The starting design is a 91-residue helical minibinder that lays its second and third helices against the pyocin activator protein PrtN.

Target sequence: MKIDTATALLIKYQTPTPLLTEVAQQYFPHIAERELKGRAARQDLPFPVFKIDKSKKAPYYVHLSALAAWIDKQQKAAENDFSAFS

Starting design: SEEERRREFRIFKSEAKGFLRAARRARRRARNRQARILLSALIDLLEDVLDLVDKNENVTDEDLRLAKRLVRIFKRNLVPAIKIEKDDDDD

Predicted complex (target, then binder):
């Protein structure tokens, strides 16, 4: 059985809504945590993020389905770029 | 045996469909933001997994190991989401 991106991420993170900080270690290791939090507050990341409560200290979370869709879009864009330069 | 693998995989499919139905019922009634978010995310993933499972005609031992792991993950996330909804009268 070939699993899709969302299923693979679910196995990795064990939750449909992992913490943004955990996701960022994988996909945005170059962004400091303070800058990451600022981008999250502005919704300036390539996928939606959310808080469960309104507290300033509350962490941000990511929907795995949205993260998976973003990853798939990056792969599709790279394939198109590769074909255009061939 | 292949017959035993197919039987076990059918049990997994039935269980996953049960989780999906339970998650949908719970989300329909849920008023708590945390519960609604968790249930919506879980429903999306259950739908994706069931689509993959419905297309798989050759069940391997690896597929069964994956299925068993997925059942644990779904159950582990569904039960707390339902409990949050039941416990939430803070609004």
């Amino acid at each position: 059985m070939k699993i899709d991106t969302a299923t693979a991420l679910l196995i990795k993170y064990q939750t449909p809504t992992p913490l943004l900080t955990e996701v960022a270690q994988q996909y945005f290791p170059h962004i400091a945590e303070r800058e990451l939090k600022g981008r999250a507050a502005r919704q300036d990341l390539p996928f939606p993020v959310f808080k469960i409560d309104k507290s300033k200290k509350a962490p941000y979370y990511v929907h795995l389905s949205a993260l998976a869709a973003w990853i798939d879009k990056q792969q599709k864009a790279a394939e198109n770029d590769f074909s255009a330069f061939s | 045996s292949e017959e035993e693998r197919r039987r076990e995989f059918r049990i997994f499919k039935s269980e996953a469909k049960g989780f999906l139905r339970a998650a949908r019922r719970a989300r329909r009634r849920a008023r708590n933001r945390q519960a609604r978010i968790l249930l919506s995310a879980l429903i999306d993933l259950l739908e994706d997994v069931l689509d993959l499972v419905d297309k798989n005609e050759n069940v391997t031992d690896e597929d069964l190991r994956l299925a068993k792991r997925l059942v644990r993950i779904f159950k582990r996330n569904l039960v707390p989401a339902i409990k949050i909804e039941k416990d939430d009268d803070d609004d």

On binder helix 2, Q34, I37 and L38 rest against target loop residues I52, F50 and T17, while A41 and L45 gather around the target's P16. Binder L45 also reaches target L10, as do I73 and F74 from helix 3. The binder's N56, D63 and L66 meet the target's N-terminal M1, and its D48 lies near target D4.

All structures and binding changes here come from a structure prediction model, with nothing measured in the lab. Each round makes one or more swaps in the parent sequence, the best design so far.

## Round 1: L38E

L38E leaves predicted binding about the same, and the swap is not kept. Leucine on helix 2 leans on target T17, whereas glutamate only grazes T17 and P16. Meanwhile binder L42 settles against target P16, which may offset the loss.

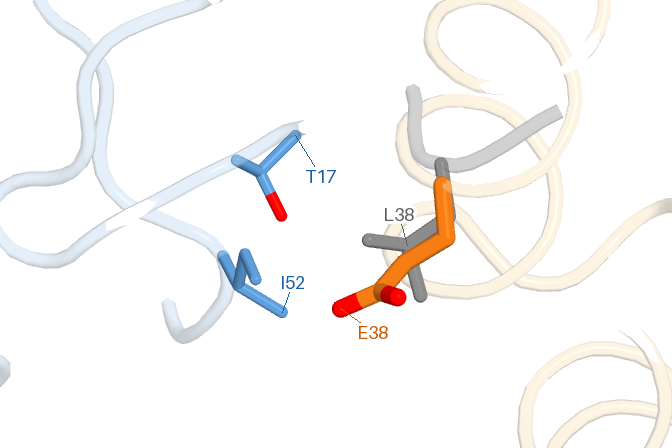
L38E beside target T17 and I52, with the old side chain in gray, the new one in orange and target residues in blue. The close-ups each come from a single predicted structure, whose polar contacts are dashed; a bond that most other predictions lack is treated as absent in the text.

## Round 2: F9N

F9N is predicted to bind far more weakly and is dropped. The phenylalanine, on helix 1, only brushes target M1, and the variant has no reliable docked position. So faint a contact does not explain the result, though the aromatic ring may help hold the binder's own helices together.

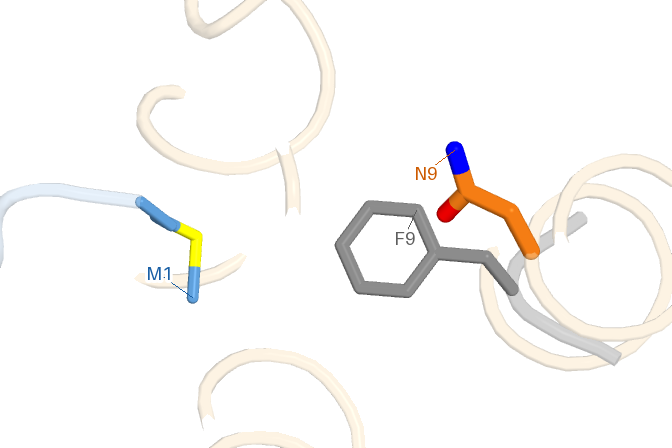
F9N near target M1, with the variant laid onto the earlier design's pose.

## Round 3: D48N

D48N outperforms the parent sequence in silico by a wide margin. Aspartate on helix 2 puts a negative charge close to target D4, itself negative. Asparagine is similar in size but neutral, and it hydrogen bonds to target D4 and T7. Trading repulsion for hydrogen bonding is the likely source of the gain.

Elsewhere, binder N56 gains a hydrogen bond to the backbone of target M1, and binder L45 loses touch with target A6. D48N is carried forward.

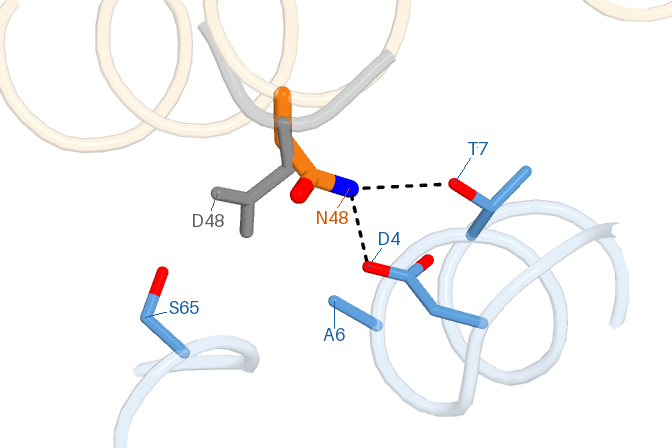
D48N with target D4, A6, T7 and S65.

## Round 4: L38Q/I73F/R76Q

L38Q/I73F/R76Q is expected to hurt badly, so the parent sequence stays. Before the swaps, binder L38 contacts target T17, I73 nestles among target L10, I11 and Q14, and R76 hydrogen bonds to that same Q14. Afterward, the binder cannot be placed with confidence. A phenyl ring may be too bulky at 73, but the three swaps cannot be judged separately.

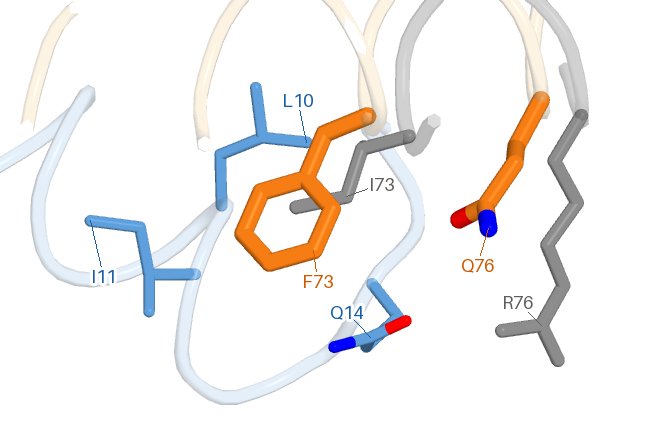
I73F and R76Q with target L10, I11 and Q14.

## Round 5: Q34H

Q34H makes no appreciable difference in silico and is not adopted. Histidine lies against target I52 just as glutamine does, suggesting that either side chain can cover this spot from helix 2. Binder N56 loses its hydrogen bond to the target M1 backbone, at no evident cost.

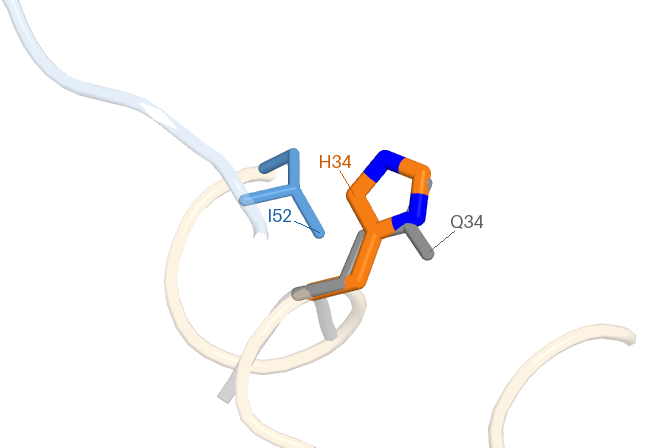
Q34H beside target I52.

## Round 6: L45K/L66Q/R76I

With L45K/L66Q/R76I, predicted binding is far weaker, and the variant is discarded. In the parent sequence, L45 covers target L10 and P16, L66 meets target M1 and I11, and R76 bonds to target Q14. No dependable pose emerges for the variant. Burying a charged lysine in a nonpolar patch is a plausible cause, although the other swaps also remove a hydrophobic side chain and a hydrogen bond donor.

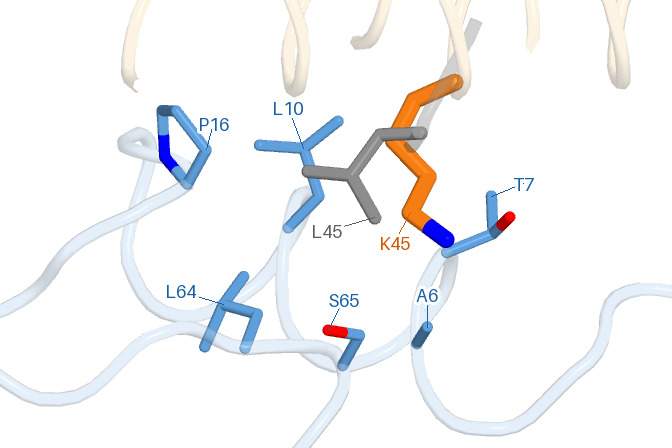
L45K with target A6, T7, L10, P16, L64 and S65.

## Round 7: R33Y/L45H/L52E

R33Y/L45H/L52E, all on helix 2, underperforms heavily in silico and is set aside. Binder R33 hydrogen bonds to the backbone of target K51 and I52, while tyrosine merely rests on I52. Binder L52 lies against target M1 and D4, while glutamate hardly reaches target K2 and brings negative charge back to this region.

Histidine at 45 touches target A6 and L64 as well as L10 and P16, yet a polar ring may suit that surface poorly. Binder L66 gains contact with target I3, and N48 loses its bond to target T7. No single swap can be blamed.

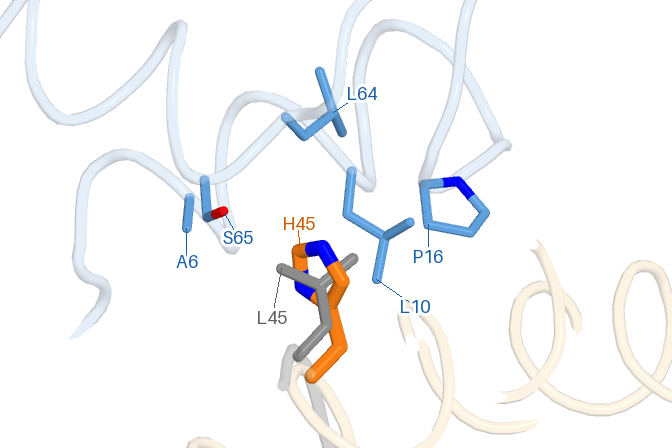
L45H with target A6, L10, P16, L64 and S65.

## Round 8: D44E/V53A/L66I

D44E/V53A/L66I is predicted to bind more tightly. On helix 2, D44 scarcely reaches target S65, but glutamate, one methylene longer, forms a hydrogen bond with it. Position 53 skims target M1 as either valine or alanine. On helix 3, isoleucine at 66 contacts target I3 in place of M1 and I11, and binder L70 picks up I11.

The new hydrogen bond and the rearranged nonpolar contacts could both contribute. All three swaps join D48N in the parent sequence.

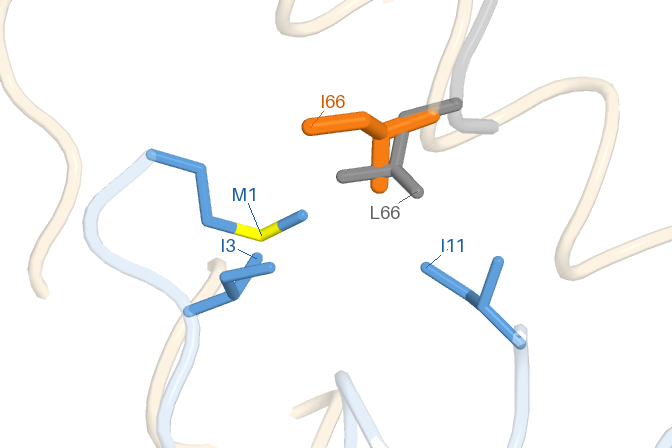
L66I with target M1, I3 and I11.

## Round 9: R33Q/L52Q/A81G

R33Q/L52Q/A81G underperforms in silico and is not kept. Glutamine at 33 gives up arginine's bonds to the backbone of target K51 and I52, and glutamine at 52 only brushes target M1, K2 and D4. Position 81, on helix 3, has no lasting target contact either way. Binder L38 regains target T17, while N56 loses its bond to target M1. The losses at 33 and 52 are reasonable suspects, though glycine may also loosen helix 3.

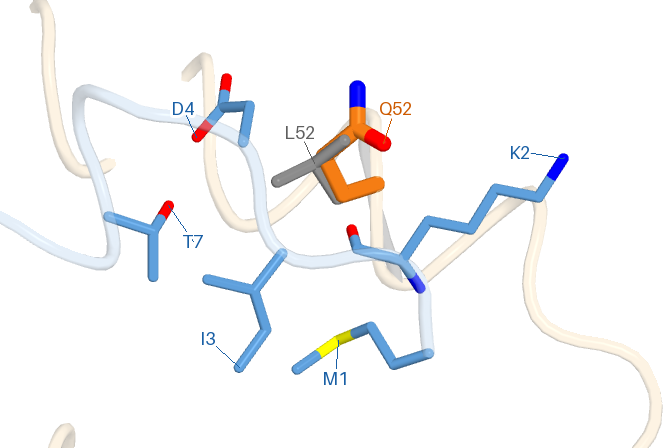
L52Q with target M1, K2, I3, D4 and T7.

## Round 10: F9M/R33S/A41M

Much weaker binding is predicted for F9M/R33S/A41M, and the parent sequence stands. Binder position 9, which by now rests on target M1, loses that contact, and the short serine at 33 no longer holds the target backbone. Methionine at 41 extends beyond target P16 to T17 and H63. That added contact either fails to offset the losses or crowds the interface itself.

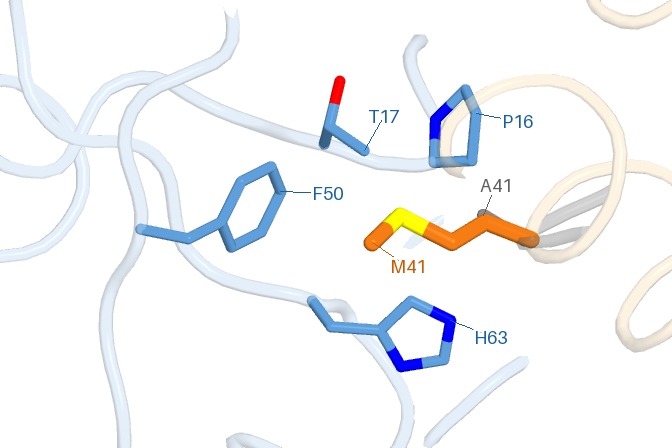
A41M with target P16, T17, F50 and H63.

## Round 11: L52G

L52G is expected to hurt and is rejected. Removing the side chain ends its contact with target M1 and D4, even though binder I66 now reaches M1. This swap isolates position 52 and suggests that the leucine is useful, whether by covering the target's N-terminus or by stabilizing helix 2 better than flexible glycine can.

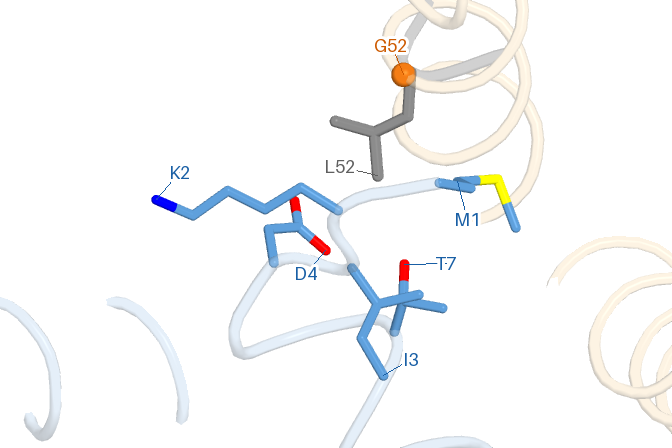
L52G with target M1, K2, I3, D4 and T7.

## Round 12: L42F

The L42F variant is predicted to bind more weakly, so leucine stays. Phenylalanine makes fuller contact with target P16 than leucine does, but binder A41 loses P16 and binder F74 loses target L10. The larger ring on helix 2 appears to win its contact at the expense of others.

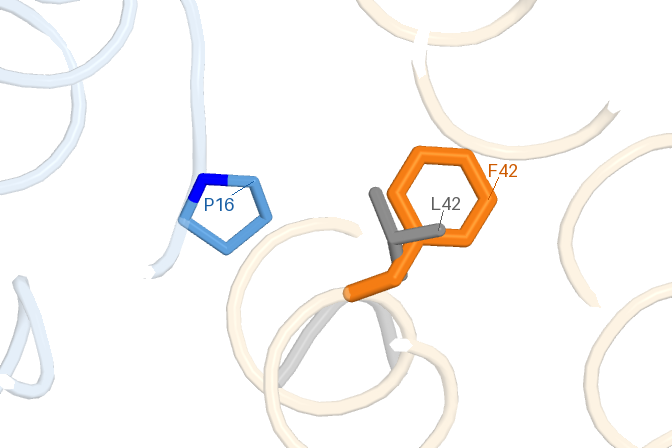
L42F beside target P16.

## Round 13: R36K

R36K is neutral in silico and is not carried forward. Although position 36 is on helix 2, neither side chain engages the target steadily. Both are positively charged, so there is little reason for the interface to respond.

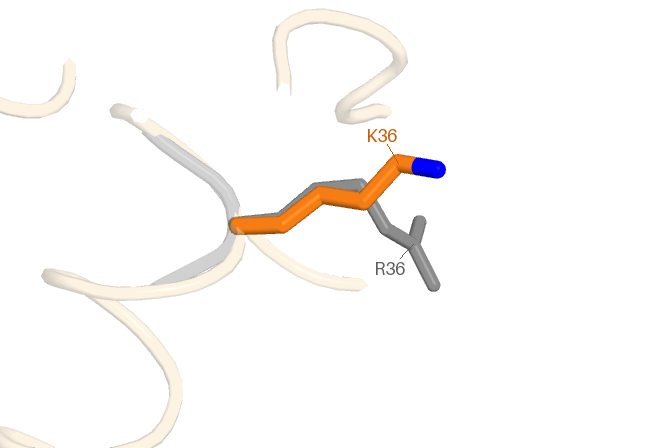
R36K, with no target residue close enough to be drawn.

## Round 14: A41G/A53I/L70M

A41G/A53I/L70M greatly underperforms in silico and is dropped. In the parent sequence, A41 sits on target P16, A53 lightly touches target M1, and L70 spans target T7 and I11. The variant gives no trustworthy pose from which to read new contacts. Glycine might weaken helix 2, or the reshaped side chains at 53 and 70 might fit poorly.

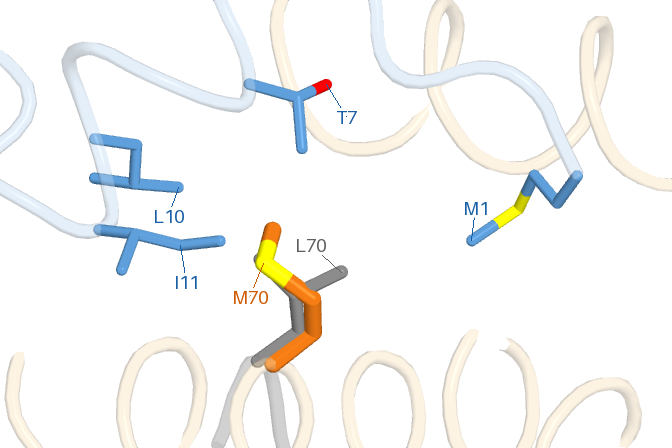
L70M with target M1, T7, L10 and I11.

## Round 15: R76K

R76K is expected neither to help nor to hurt, and arginine is retained. From helix 3, arginine both lies against target Q14 and hydrogen bonds to it, whereas lysine makes only glancing contact. That interaction therefore seems dispensable, at least while the positive charge remains.

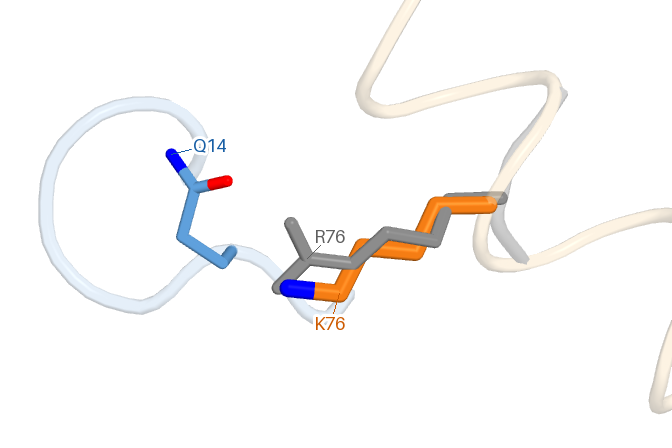
R76K beside target Q14.

## Round 16: Q34H

Q34H, now tried in a parent sequence that includes D44E/V53A/L66I, again leaves predicted binding essentially unchanged. Both side chains rest on target I52, so the tolerance holds in both backgrounds. Glutamine stays.

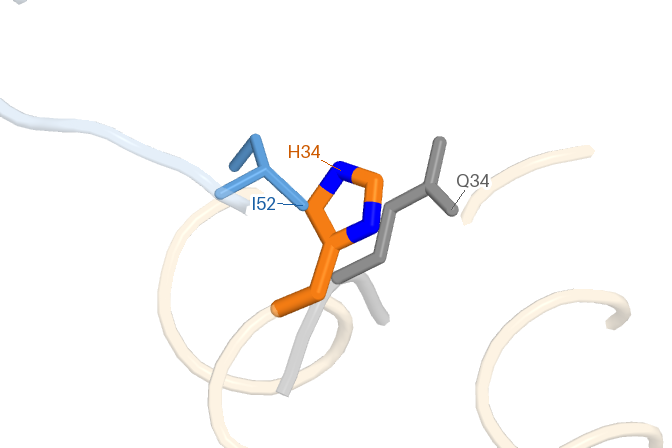
Q34H next to target I52.

## The final design and what PrtN wants

The best design is the one from round 8, carrying D44E/D48N/V53A/L66I. It is predicted to bind far more tightly than the starting design, and its interface is modelled with confidence.

Final design: SEEERRREFRIFKSEAKGFLRAARRARRRARNRQARILLSALIELLENVLDLADKNENVTDEDLRIAKRLVRIFKRNLVPAIKIEKDDDDD

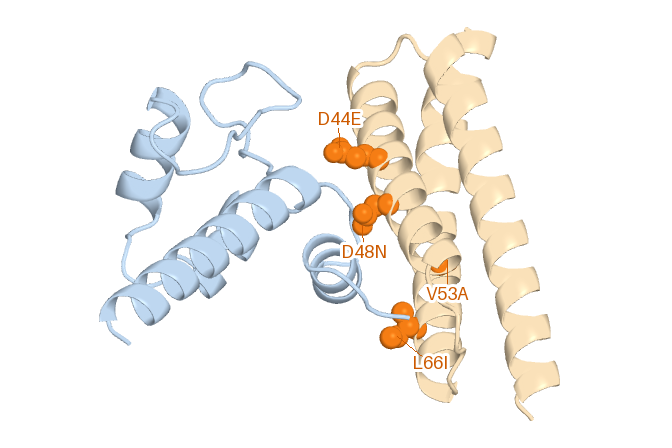
The whole final complex, with the target in pale blue, the binder in pale orange and side chains that differ from the start as orange spheres.

The predictions favor a nonpolar center, with binder A41, L45, L70, I73 and F74 covering the target surface around L10, I11 and P16. On one side, binder L52 and I66 cover the target's N-terminal residues, while N56 and D63 bond to the M1 backbone. On the other, binder I37 meets target F50, and R33 reaches the backbone of target K51 and I52. Single swaps support keeping phenylalanine at binder position 9 and leucine at 42 and 52, whereas the case for R33, A41, L45, L70 and I73 rests on contacts and combined swaps.

The clearest polar preference is for a neutral hydrogen bonding side chain at binder position 48, opposite target D4. Glutamate at 44, long enough to reach target S65, is favored as part of a group. Binder positions 34, 36, 38 and 76 tolerate the single swaps tried there.

The predictions argue against negative charge facing target D4, a bulky ring at binder position 42 and, less certainly, polar or charged residues at 45.